Designing an antibody against a Neisseria glycosyltransferase

How can an antibody grip a surface where aliphatic side chains lie among charged ones, beside a glycine-rich loop that offers mostly backbone? It must bury nonpolar atoms while finding partners for the polar groups it strips of water. This was the problem posed by a site on a glycosyltransferase family 2 protein from Neisseria. All structures and binding effects described here were computed rather than measured.

Target sequence, possibly a single domain: MQPLVSVLICAYNVEKYFAQSLAAVVNQTWRNLDILIVDDGSTDGTLAIARRFQEQDSRIRILAQPRNSGLIPSLNIGLDALAKSGGGEYIARTDADDIAAPD

Starting antibody Fv: VH: EVQLVESGGGVVQPGGSLRLSCVASGFTFSDYSMNWVRQAPGKGLEWVAFVHRRLNIKYYAESVRGRFTISRDDSKNTVFLQMDSLRPEDTAIYYCAKGQRHRHNGRLTVTLDHWGQGTLVTVSS VL: QSALTQPASVSGSPGQSITISCTGTTSDIGDDVEYSWYQQHPGKAPKAIIFDASQRPSGISNRFSGSKFGNTASLTISGLQAEDEADYYCAAFSLTVVALFGGGTKVTVL

Computed backbone of the complex, before any changes:
């Protein structure tokens, strides 16, 4: 039985790498995930990529900000959202342009 | 078998204080976020305060921020609401409610699945 | 004034179906919104009857059903019975809102 892990991803204008980064998270061997994407007011295709993945994986939740506010405000917004919405016992932070190990 | 029993309501003058308690049983208390929800006489439901499961994270309705403090003691299966600087508009039945997580088709949701009977707070002279 | 709009009252005859609407806006309730419904008989605590827009908790009659379309959630009570006479509240939960209740709907069984 895998405990629930919430994966917090803050994204801003990372359309070039985001699909690869997000696919790595979706394909983790740890299957019991809650994947929260905070889009920090992206102006490129970043948000569209997130929504496309969400259509195929209901573990993905998206919080889209109207304007860029920076990484630390985005992290705080994400942590608040996890607290309000039943996020898991463990929170793993991953960068939107990083490729996570498969486990 | 889940039970939530509120207590501590009463009549106080404006500016007074009360402390409400809610004793829980029938579930692993530390696994659940807890809420206070109030209902003024003849009115609808209003969410008041939230305390996170296991972490010291709290949220308040704007109408009570700075005057009310939610807290919990997991060793006693009890959630509290300290109400200070009470006003006539705080007159209500106060319910304790359990925040239930659900996973359906991989999606997380949260509801208030169990409620106590409520305790009446009356603020008047 | 509630950010979730419900009709003040709905009535029906025994055996009929009634529907209660609950409408919000994205600006008031945010994205990724979950709707739930609560029944409250006079003098009693609210009871959850629908979560995740359409799911019933254990012990809730299948006469209660829910749906969602856009920013509107609907509660339908089929086979209306005298015991269904109560107040019904929708509530919204989201990534930004802990709990936001509608103003409530009084259901009268004629």
């Amino acid at each position: 039985m895998q405990p629930l892990v919430s994966v917090l991803i803050c994204a801003y204008n990372v359309e070039k790498y985001f699909a690869q980064s997000l696919a790595a998270v979706v394909n983790q061997t740890w299957r019991n995930l809650d994947i929260l994407i905070v889009d920090d007011g992206s102006t490129d295709g970043t948000l569209a990529i997130a929504r496309r993945f969400q259509e195929q994986d209901s573990r993905i939740r998206i919080l889209a900000q109207p304007r860029n506010s920076g990484l630390i405000p985005s992290l705080n917004i994400g942590l608040d959202a996890l607290a309000k919405s039943g996020g898991g016992e463990y929170i793993a932070r991953t960068d939107a342009d990083d490729i996570a190990a498969p486990d | 078998e889940v039970q939530l029993v509120e207590s501590g309501g009463g009549v106080v003058q404006p500016g007074g204080s009360l402390r409400l308690s809610c004793v829980a049983s029938g579930f692993t208390f530390s696994d659940y976020s807890m809420n206070w929800v109030r209902q003024a006489p003849g009115k609808g439901l209003e969410w008041v305060a939230f305390v996170h499961r296991r972490l010291n994270i709290k949220y308040y309705a704007e109408s009570v921020r700075g005057r009310f403090t939610i807290s919990r003691d997991d060793s006693k299966n009890t959630v509290f609401l300290q109400m200070d600087s009470l006003r006539p508009e705080d007159t209500a039945i106060y319910y304790c409610a359990k925040g239930q997580r659900h996973r359906h088709n991989g999606r997380l949701t949260v509801t208030l699945d169990h409620w106590g009977q409520g305790t009446l707070v009356t603020v008047s002279s | 004034q509630s950010a979730l709009t419900q009709p003040a009252s709905v009535s029906g005859s025994p055996g009929q179906s009634i529907t209660i609407s609950c409408t919000g806006t994205t600006s008031d309730i945010g994205d990724d919104v979950e709707y739930s419904w609560y029944q409250q008989h006079p003098g009693k605590a609210p009871k959850a009857i629908i979560f995740d827009a359409s799911q019933r908790p254990s012990g809730i009659s299948n006469r209660f059903s829910g749906s969602k379309f856009g920013n509107t959630a609907s509660l339908t009570i089929s086979g209306l019975q005298a015991e269904d006479e109560a107040d019904y509240y929708c509530a919204a939960f989201s990534l930004t809102v802990v709990a936001l209740f509608g103003g409530g709907t009084k259901v009268t069984v004629l």

Residues were numbered sequentially along each chain, not by an antibody convention. Each mutant was made from, and compared with, the current lead, initially this Fv.

1. Here is what arginine in place of heavy-chain Leu55 did: it raised predicted affinity. Neither side chain at this CDR-H2 position held a steady target contact, and heavy-chain Arg53 and Arg101 lost hydrogen bonds to the backbone of target Gly88 and Gly87, respectively. The contacts did not explain the gain, but this mutant became the lead.

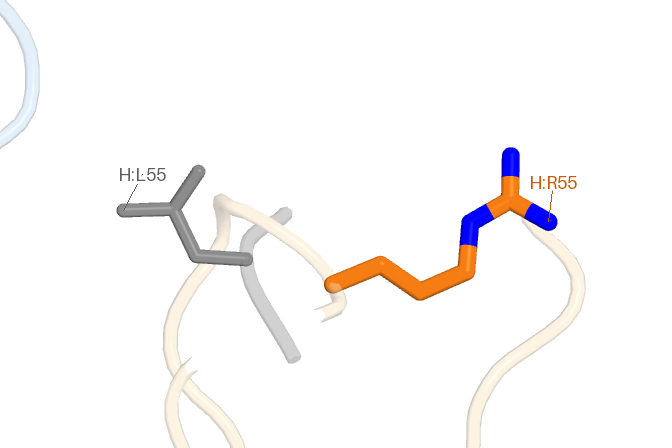
Arginine (orange) in place of heavy-chain Leu55 (gray), with no target residue, otherwise shown in blue, near enough to draw. Each close-up shows one of several predicted models, with close polar atoms joined by dashes; the text follows the consensus of the predictions, so the two can differ.

2. Next came arginine in place of heavy-chain Phe50 with phenylalanine in place of heavy-chain Ile57: predicted binding worsened greatly. Both original CDR-H2 residues had only grazed Ala83 on a target helix. The mutant could not be placed reliably, so crowding of that helix was only a possible cause. Neither mutation was kept.

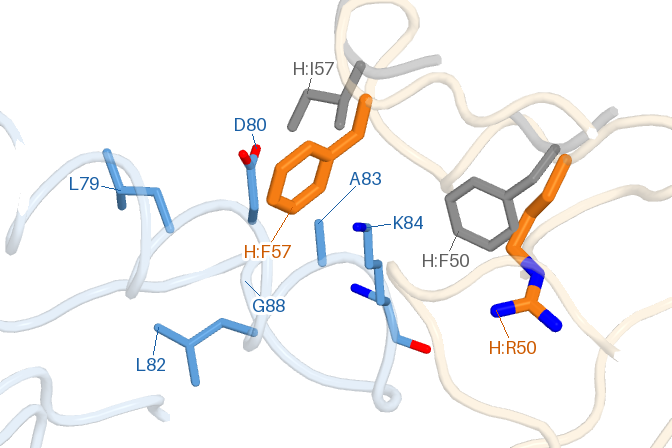
Heavy-chain Arg50 and Phe57, overlaid on the earlier pose, near target Asp80, Ala83 and Lys84.

3. As a result of valine in place of heavy-chain Ile57, predicted affinity was essentially neither gained nor lost. The shorter side chain still brushed target Ala83, suggesting that isoleucine's extra carbon added little. Elsewhere, heavy-chain Arg53 lost its hydrogen bond to target Gly87, and light-chain Asp32 left target Arg61. The lead kept isoleucine.

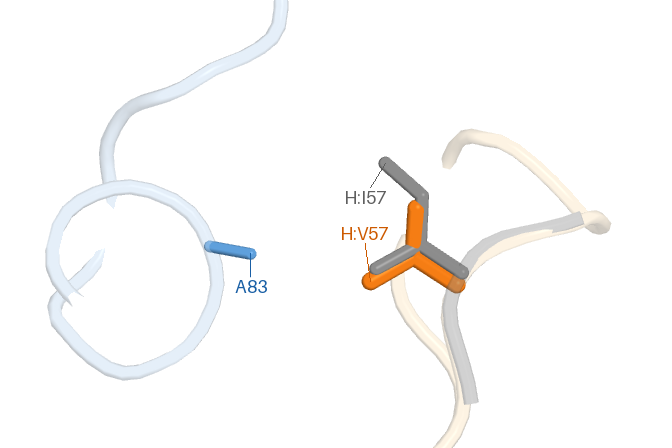
Valine in place of heavy-chain Ile57, beside target Ala83.

4. With phenylalanine in place of light-chain Leu95, binding was predicted to be reduced. In CDR-L3, both side chains lay against target strand residues Leu36, Arg61 and Leu63 and helix residue Ala81. The flat ring perhaps fitted this largely aliphatic patch less well. New contacts elsewhere, including a salt bridge from heavy-chain Arg54 to target Glu89, did not compensate, and leucine stayed.

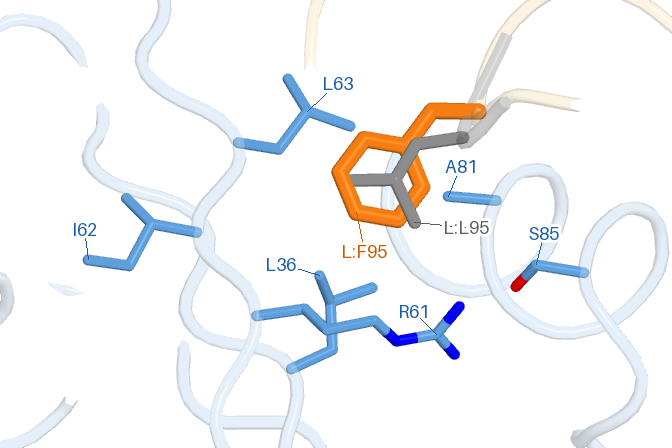
Phenylalanine in place of light-chain Leu95, among target Leu36, Arg61, Leu63 and Ala81.

5. Consider histidine in place of heavy-chain Gly106 with glutamate in place of heavy-chain Leu108. Relative to the current lead, predicted affinity fell sharply, and no dependable binding arrangement emerged. In CDR-H3, Gly106 had skimmed target Ser58 and Arg59, while Leu108 had rested on target Leu4, Asp34 and Gly86. Glutamate may have repelled that aspartate, but the mutations were not tested separately. Both were dropped.

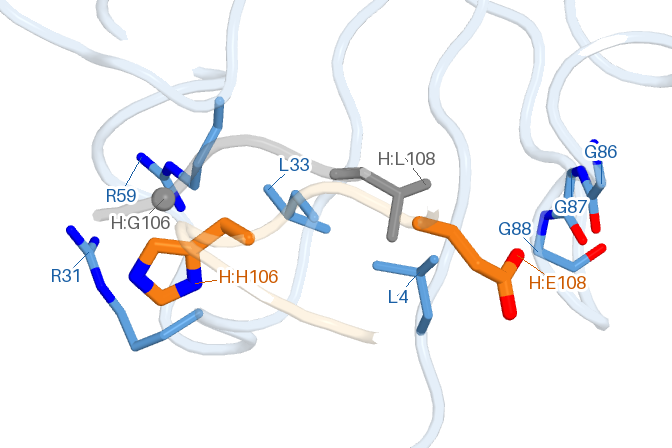
Heavy-chain His106 and Glu108, near target Leu4, Arg59 and Gly86.

6. Here is what glutamine in place of heavy-chain Gly99 did: it raised computed affinity. Glycine had made no steady contact, whereas glutamine reached from CDR-H3 to hydrogen-bond with the backbone of target Lys84, plausibly satisfying a polar group without adding charge. Heavy-chain Arg101 also met target Leu4 and regained its bond to Gly87, and light-chain Thr96 met target Leu63, although heavy-chain Leu108 left target Gly86. This mutant became the lead.

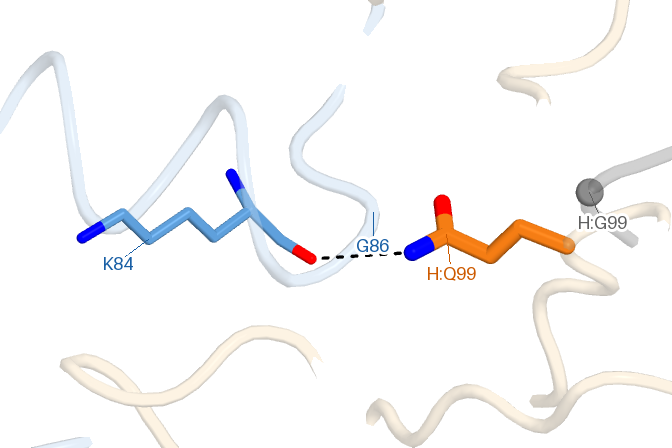
Glutamine in place of heavy-chain Gly99, with target Lys84 and Gly86.

7. It was glutamine in place of heavy-chain Val110 that came next: modelled binding worsened. This CDR-H3 residue still lay against target Ser85 and added a hydrogen bond to its backbone, while light-chain Thr96 lost touch with target Leu63. The new bond may not have repaid the cost of dehydrating and ordering a flexible polar side chain. Valine was retained.

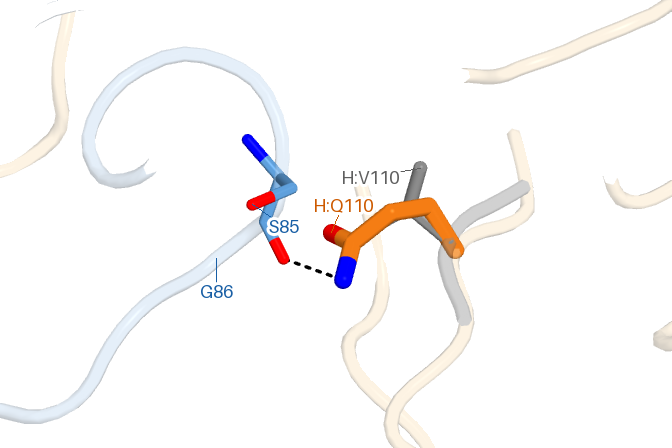
Glutamine in place of heavy-chain Val110, with target Ser85 and Gly86.

8. As a result of serine in place of light-chain Thr96, much predicted affinity was lost. In CDR-L3, threonine had touched target Leu63 and made a backbone hydrogen bond to target Lys84; the mutant had no trustworthy placement. Serine lacks threonine's methyl branch, which may have helped shape the loop. The lead was unchanged.

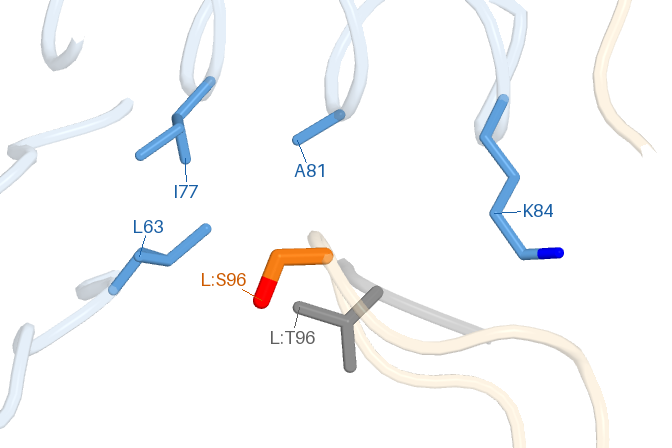
Serine in place of light-chain Thr96, near target Leu63, Ile77, Ala81 and Lys84.

9. With aspartate in place of heavy-chain Asn105 and arginine in place of light-chain Glu34, predicted binding was enhanced. The CDR-H3 aspartate preserved a backbone hydrogen bond to target Ser58. The CDR-L1 arginine just reached target Arg61, where glutamate had made no steady contact, and light-chain Thr96 left target Leu63. These contacts did not explain the gain, and neither mutation could be credited alone. Both were carried forward.

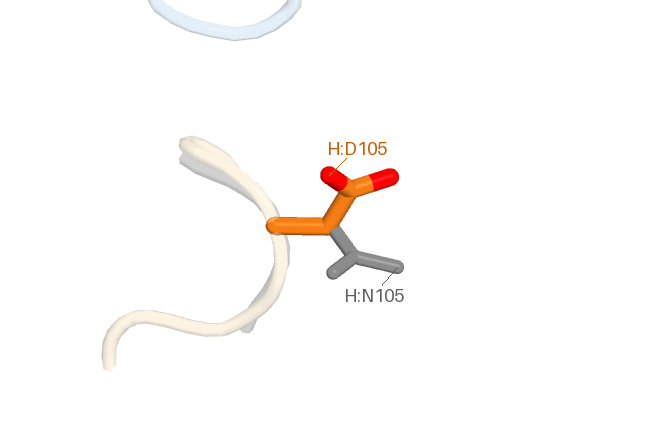
Aspartate in place of heavy-chain Asn105, with no target residue near enough to draw.

10. Consider isoleucine in place of light-chain Val33. Relative to the current lead, computed affinity was lowered. Neither CDR-L1 residue steadily touched the target, but heavy-chain Gln99 lost its hydrogen bond to target Lys84, suggesting an indirect effect on loop positioning. Valine stayed.

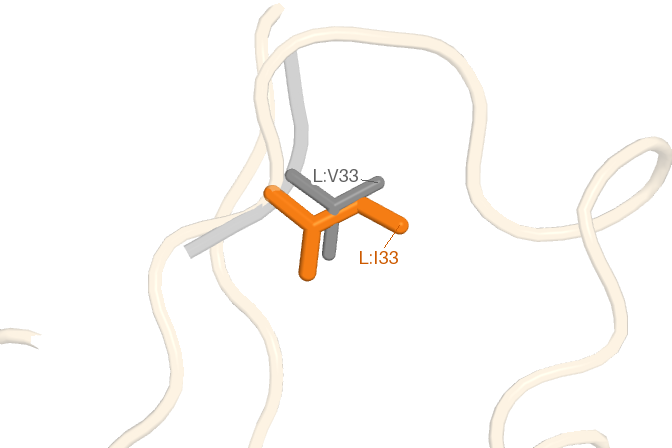
Isoleucine in place of light-chain Val33, with no target residue within drawing range.

11. Here is what phenylalanine in place of heavy-chain Leu108 did: it greatly lowered predicted affinity. Like leucine, the ring lay against target Leu4 and Asp34, but the salt bridge to target Glu89 passed from heavy-chain Arg101 to Arg54. The extra bulk may have shifted CDR-H3. The mutation was discarded.

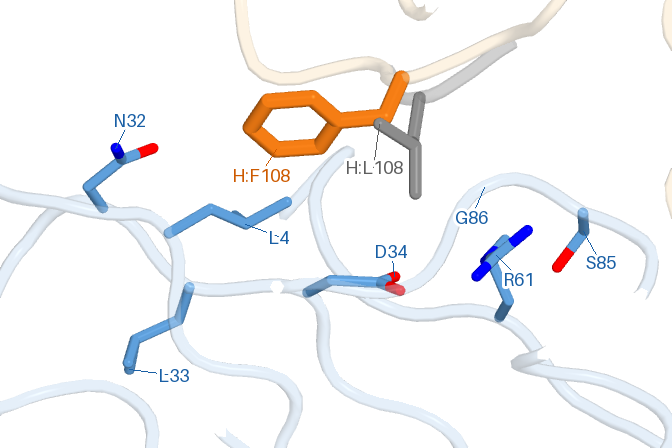
Phenylalanine in place of heavy-chain Leu108, near target Leu4, Asn32 and Asp34.

12. It was glutamine in place of heavy-chain Lys58 that followed: predicted binding roughly held. Neither CDR-H2 side chain had a lasting target contact, which probably made the charge dispensable. The lead kept lysine.

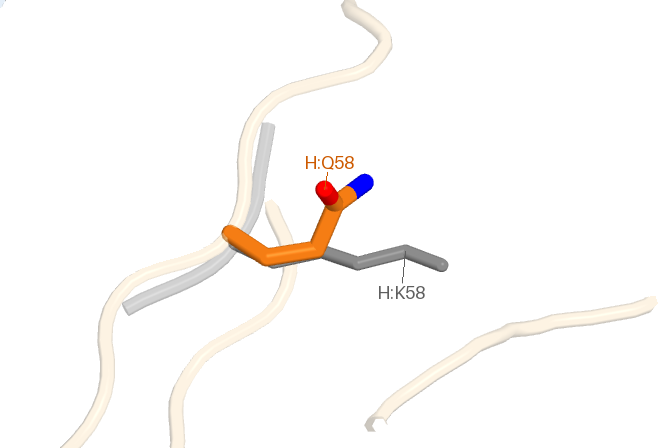
Glutamine in place of heavy-chain Lys58, with no target residue close enough to show.

13. As a result of serine in place of heavy-chain Arg53 and tyrosine in place of heavy-chain Arg101, predicted affinity dropped steeply. Between them, these CDR-H2 and CDR-H3 arginines had hydrogen-bonded to the backbone of target Gly86, Gly87 and Gly88, and Arg101 had paired with target Glu89. Serine scarcely reached that glutamate, and tyrosine kept only the contact with target Leu4. Heavy-chain His52 gained a bond to target Gly87, but heavy-chain Gln99 lost its own to target Lys84, and heavy-chain Asp31 approached the like-charged target Glu89. Losing positively charged hydrogen-bond donors probably mattered, though each mutation's share was unknown. Neither was kept.

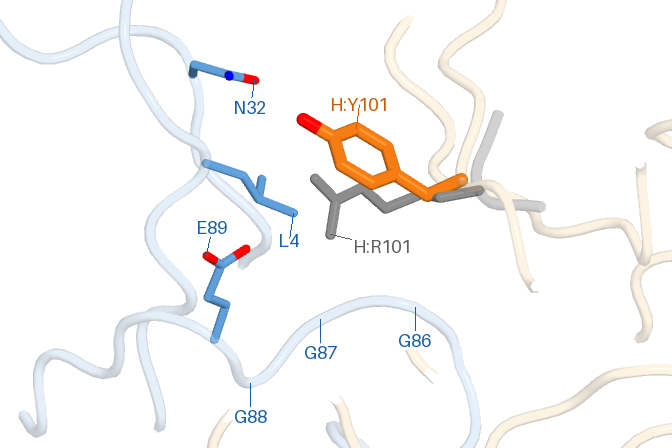
Tyrosine in place of heavy-chain Arg101, near target Leu4 and Gly86 through Glu89.

14. With asparagine in place of light-chain Asp32 and phenylalanine in place of light-chain Leu95, modelled binding was severely reduced. Both original residues had leaned on target Arg61, and the mutant could not be positioned with confidence. Phenylalanine alone had been unfavorable in an earlier lead; removing a CDR-L1 negative charge beside that arginine may have compounded the problem. The lead stood.

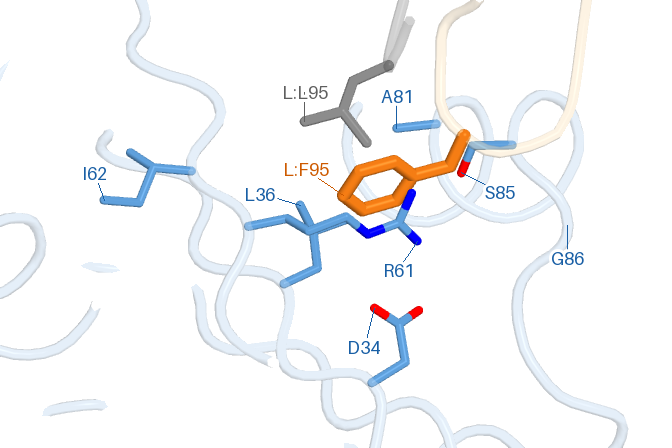
Light-chain Phe95, overlaid on the earlier pose, near target Leu36, Arg61 and Ala81.

15. Consider isoleucine in place of light-chain Leu95. Relative to the current lead, predicted affinity was much lower. Isoleucine still met target Arg61 and Leu63 but missed Leu36 and Ala81. Light-chain Asp32 also left target Arg61, and light-chain Thr96 lost its bond to target Lys84. Together with the phenylalanine result, this suggested that the patch selected for shape as well as hydrophobicity. Leucine remained.

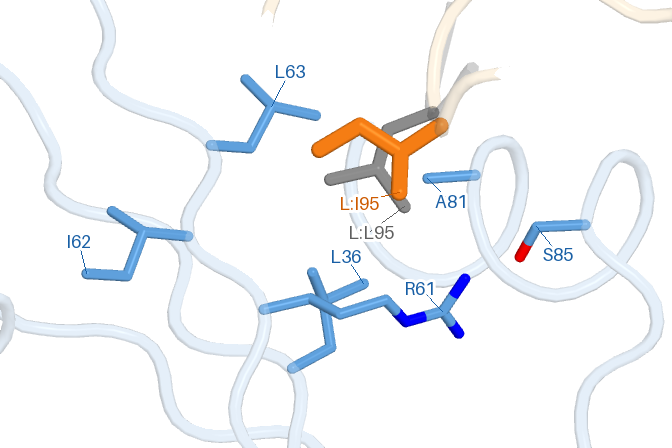
Isoleucine in place of light-chain Leu95, with target Leu36, Arg61, Leu63 and Ala81.

16. Here is what asparagine in place of light-chain Thr96 did: it sharply lowered expected affinity. Threonine had made a backbone hydrogen bond to target Lys84, whereas the mutant yielded no reliable complex. Like serine, asparagine is polar but lacks a beta branch, again pointing tentatively to loop shape. Threonine was kept.

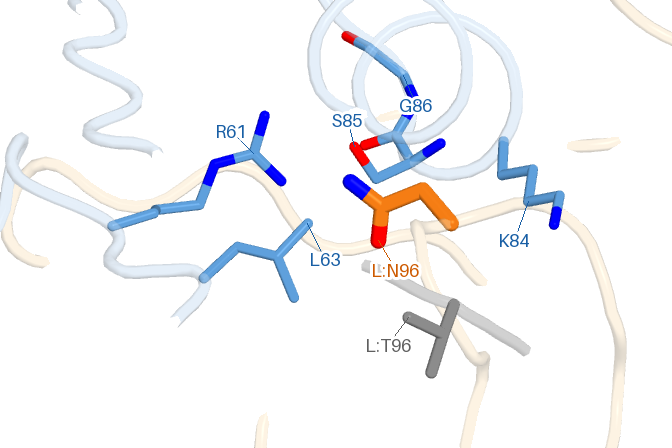
Light-chain Asn96, overlaid on the earlier pose, near target Arg61, Leu63 and Lys84.

17. It was tyrosine in place of heavy-chain Leu108 that came next: predicted binding worsened. Tyrosine stayed against target Leu4 but exchanged contact with Asp34 for a hydrogen bond to target Asn32. Light-chain Asp32 gained a salt bridge to target Arg61, yet heavy-chain Arg101 lost its own to target Glu89, and heavy-chain Arg103 lost its bond to target Leu33. As with phenylalanine, a ring seemed to disturb neighboring CDR-H3 contacts. It was not adopted.

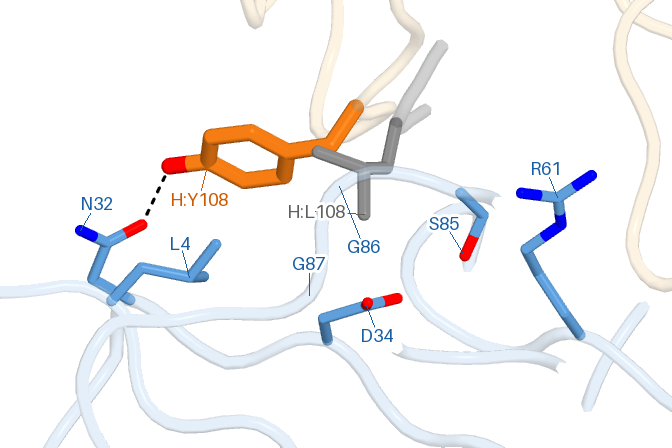
Tyrosine in place of heavy-chain Leu108, near target Leu4, Asn32 and Asp34.

The best design overall was mutant 9, carrying heavy-chain Arg55, Gln99 and Asp105 and light-chain Arg34. It was predicted to bind far better than the starting Fv, through a confidently modelled interface.

Final sequence: VH: EVQLVESGGGVVQPGGSLRLSCVASGFTFSDYSMNWVRQAPGKGLEWVAFVHRRRNIKYYAESVRGRFTISRDDSKNTVFLQMDSLRPEDTAIYYCAKQQRHRHDGRLTVTLDHWGQGTLVTVSS VL: QSALTQPASVSGSPGQSITISCTGTTSDIGDDVRYSWYQQHPGKAPKAIIFDASQRPSGISNRFSGSKFGNTASLTISGLQAEDEADYYCAAFSLTVVALFGGGTKVTVL

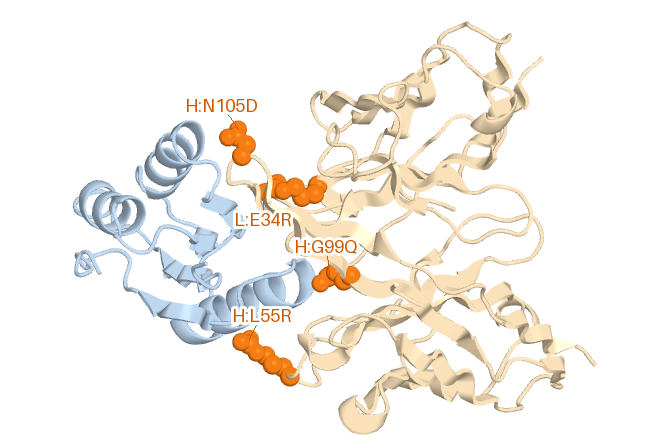
The final complex, with the target pale blue, the antibody pale orange and side chains differing from the start as orange spheres.

For this target, the predictions favored hydrogen-bond donors facing exposed backbone: heavy-chain Arg53 and Arg101 along the glycine-rich loop, with Arg101 also pairing with target Glu89, and heavy-chain Gln99 at target Lys84. They favored leucine at light-chain 95, against target Leu36, Arg61, Leu63 and Ala81, and at heavy-chain 108, against target Leu4 and Asp34. Small beta-branched residues suited the contacts with target Lys84 and Ser85, namely threonine at light-chain 96 and valine at heavy-chain 110. Heavy-chain Arg55 and the pair of heavy-chain Asp105 and light-chain Arg34 were also favored, for unclear reasons. The predictions argued against aromatic rings at either leucine, isoleucine at light-chain 95 or 33, removing both loop-binding arginines, and trading a compact side chain for a larger polar one merely to add a hydrogen bond.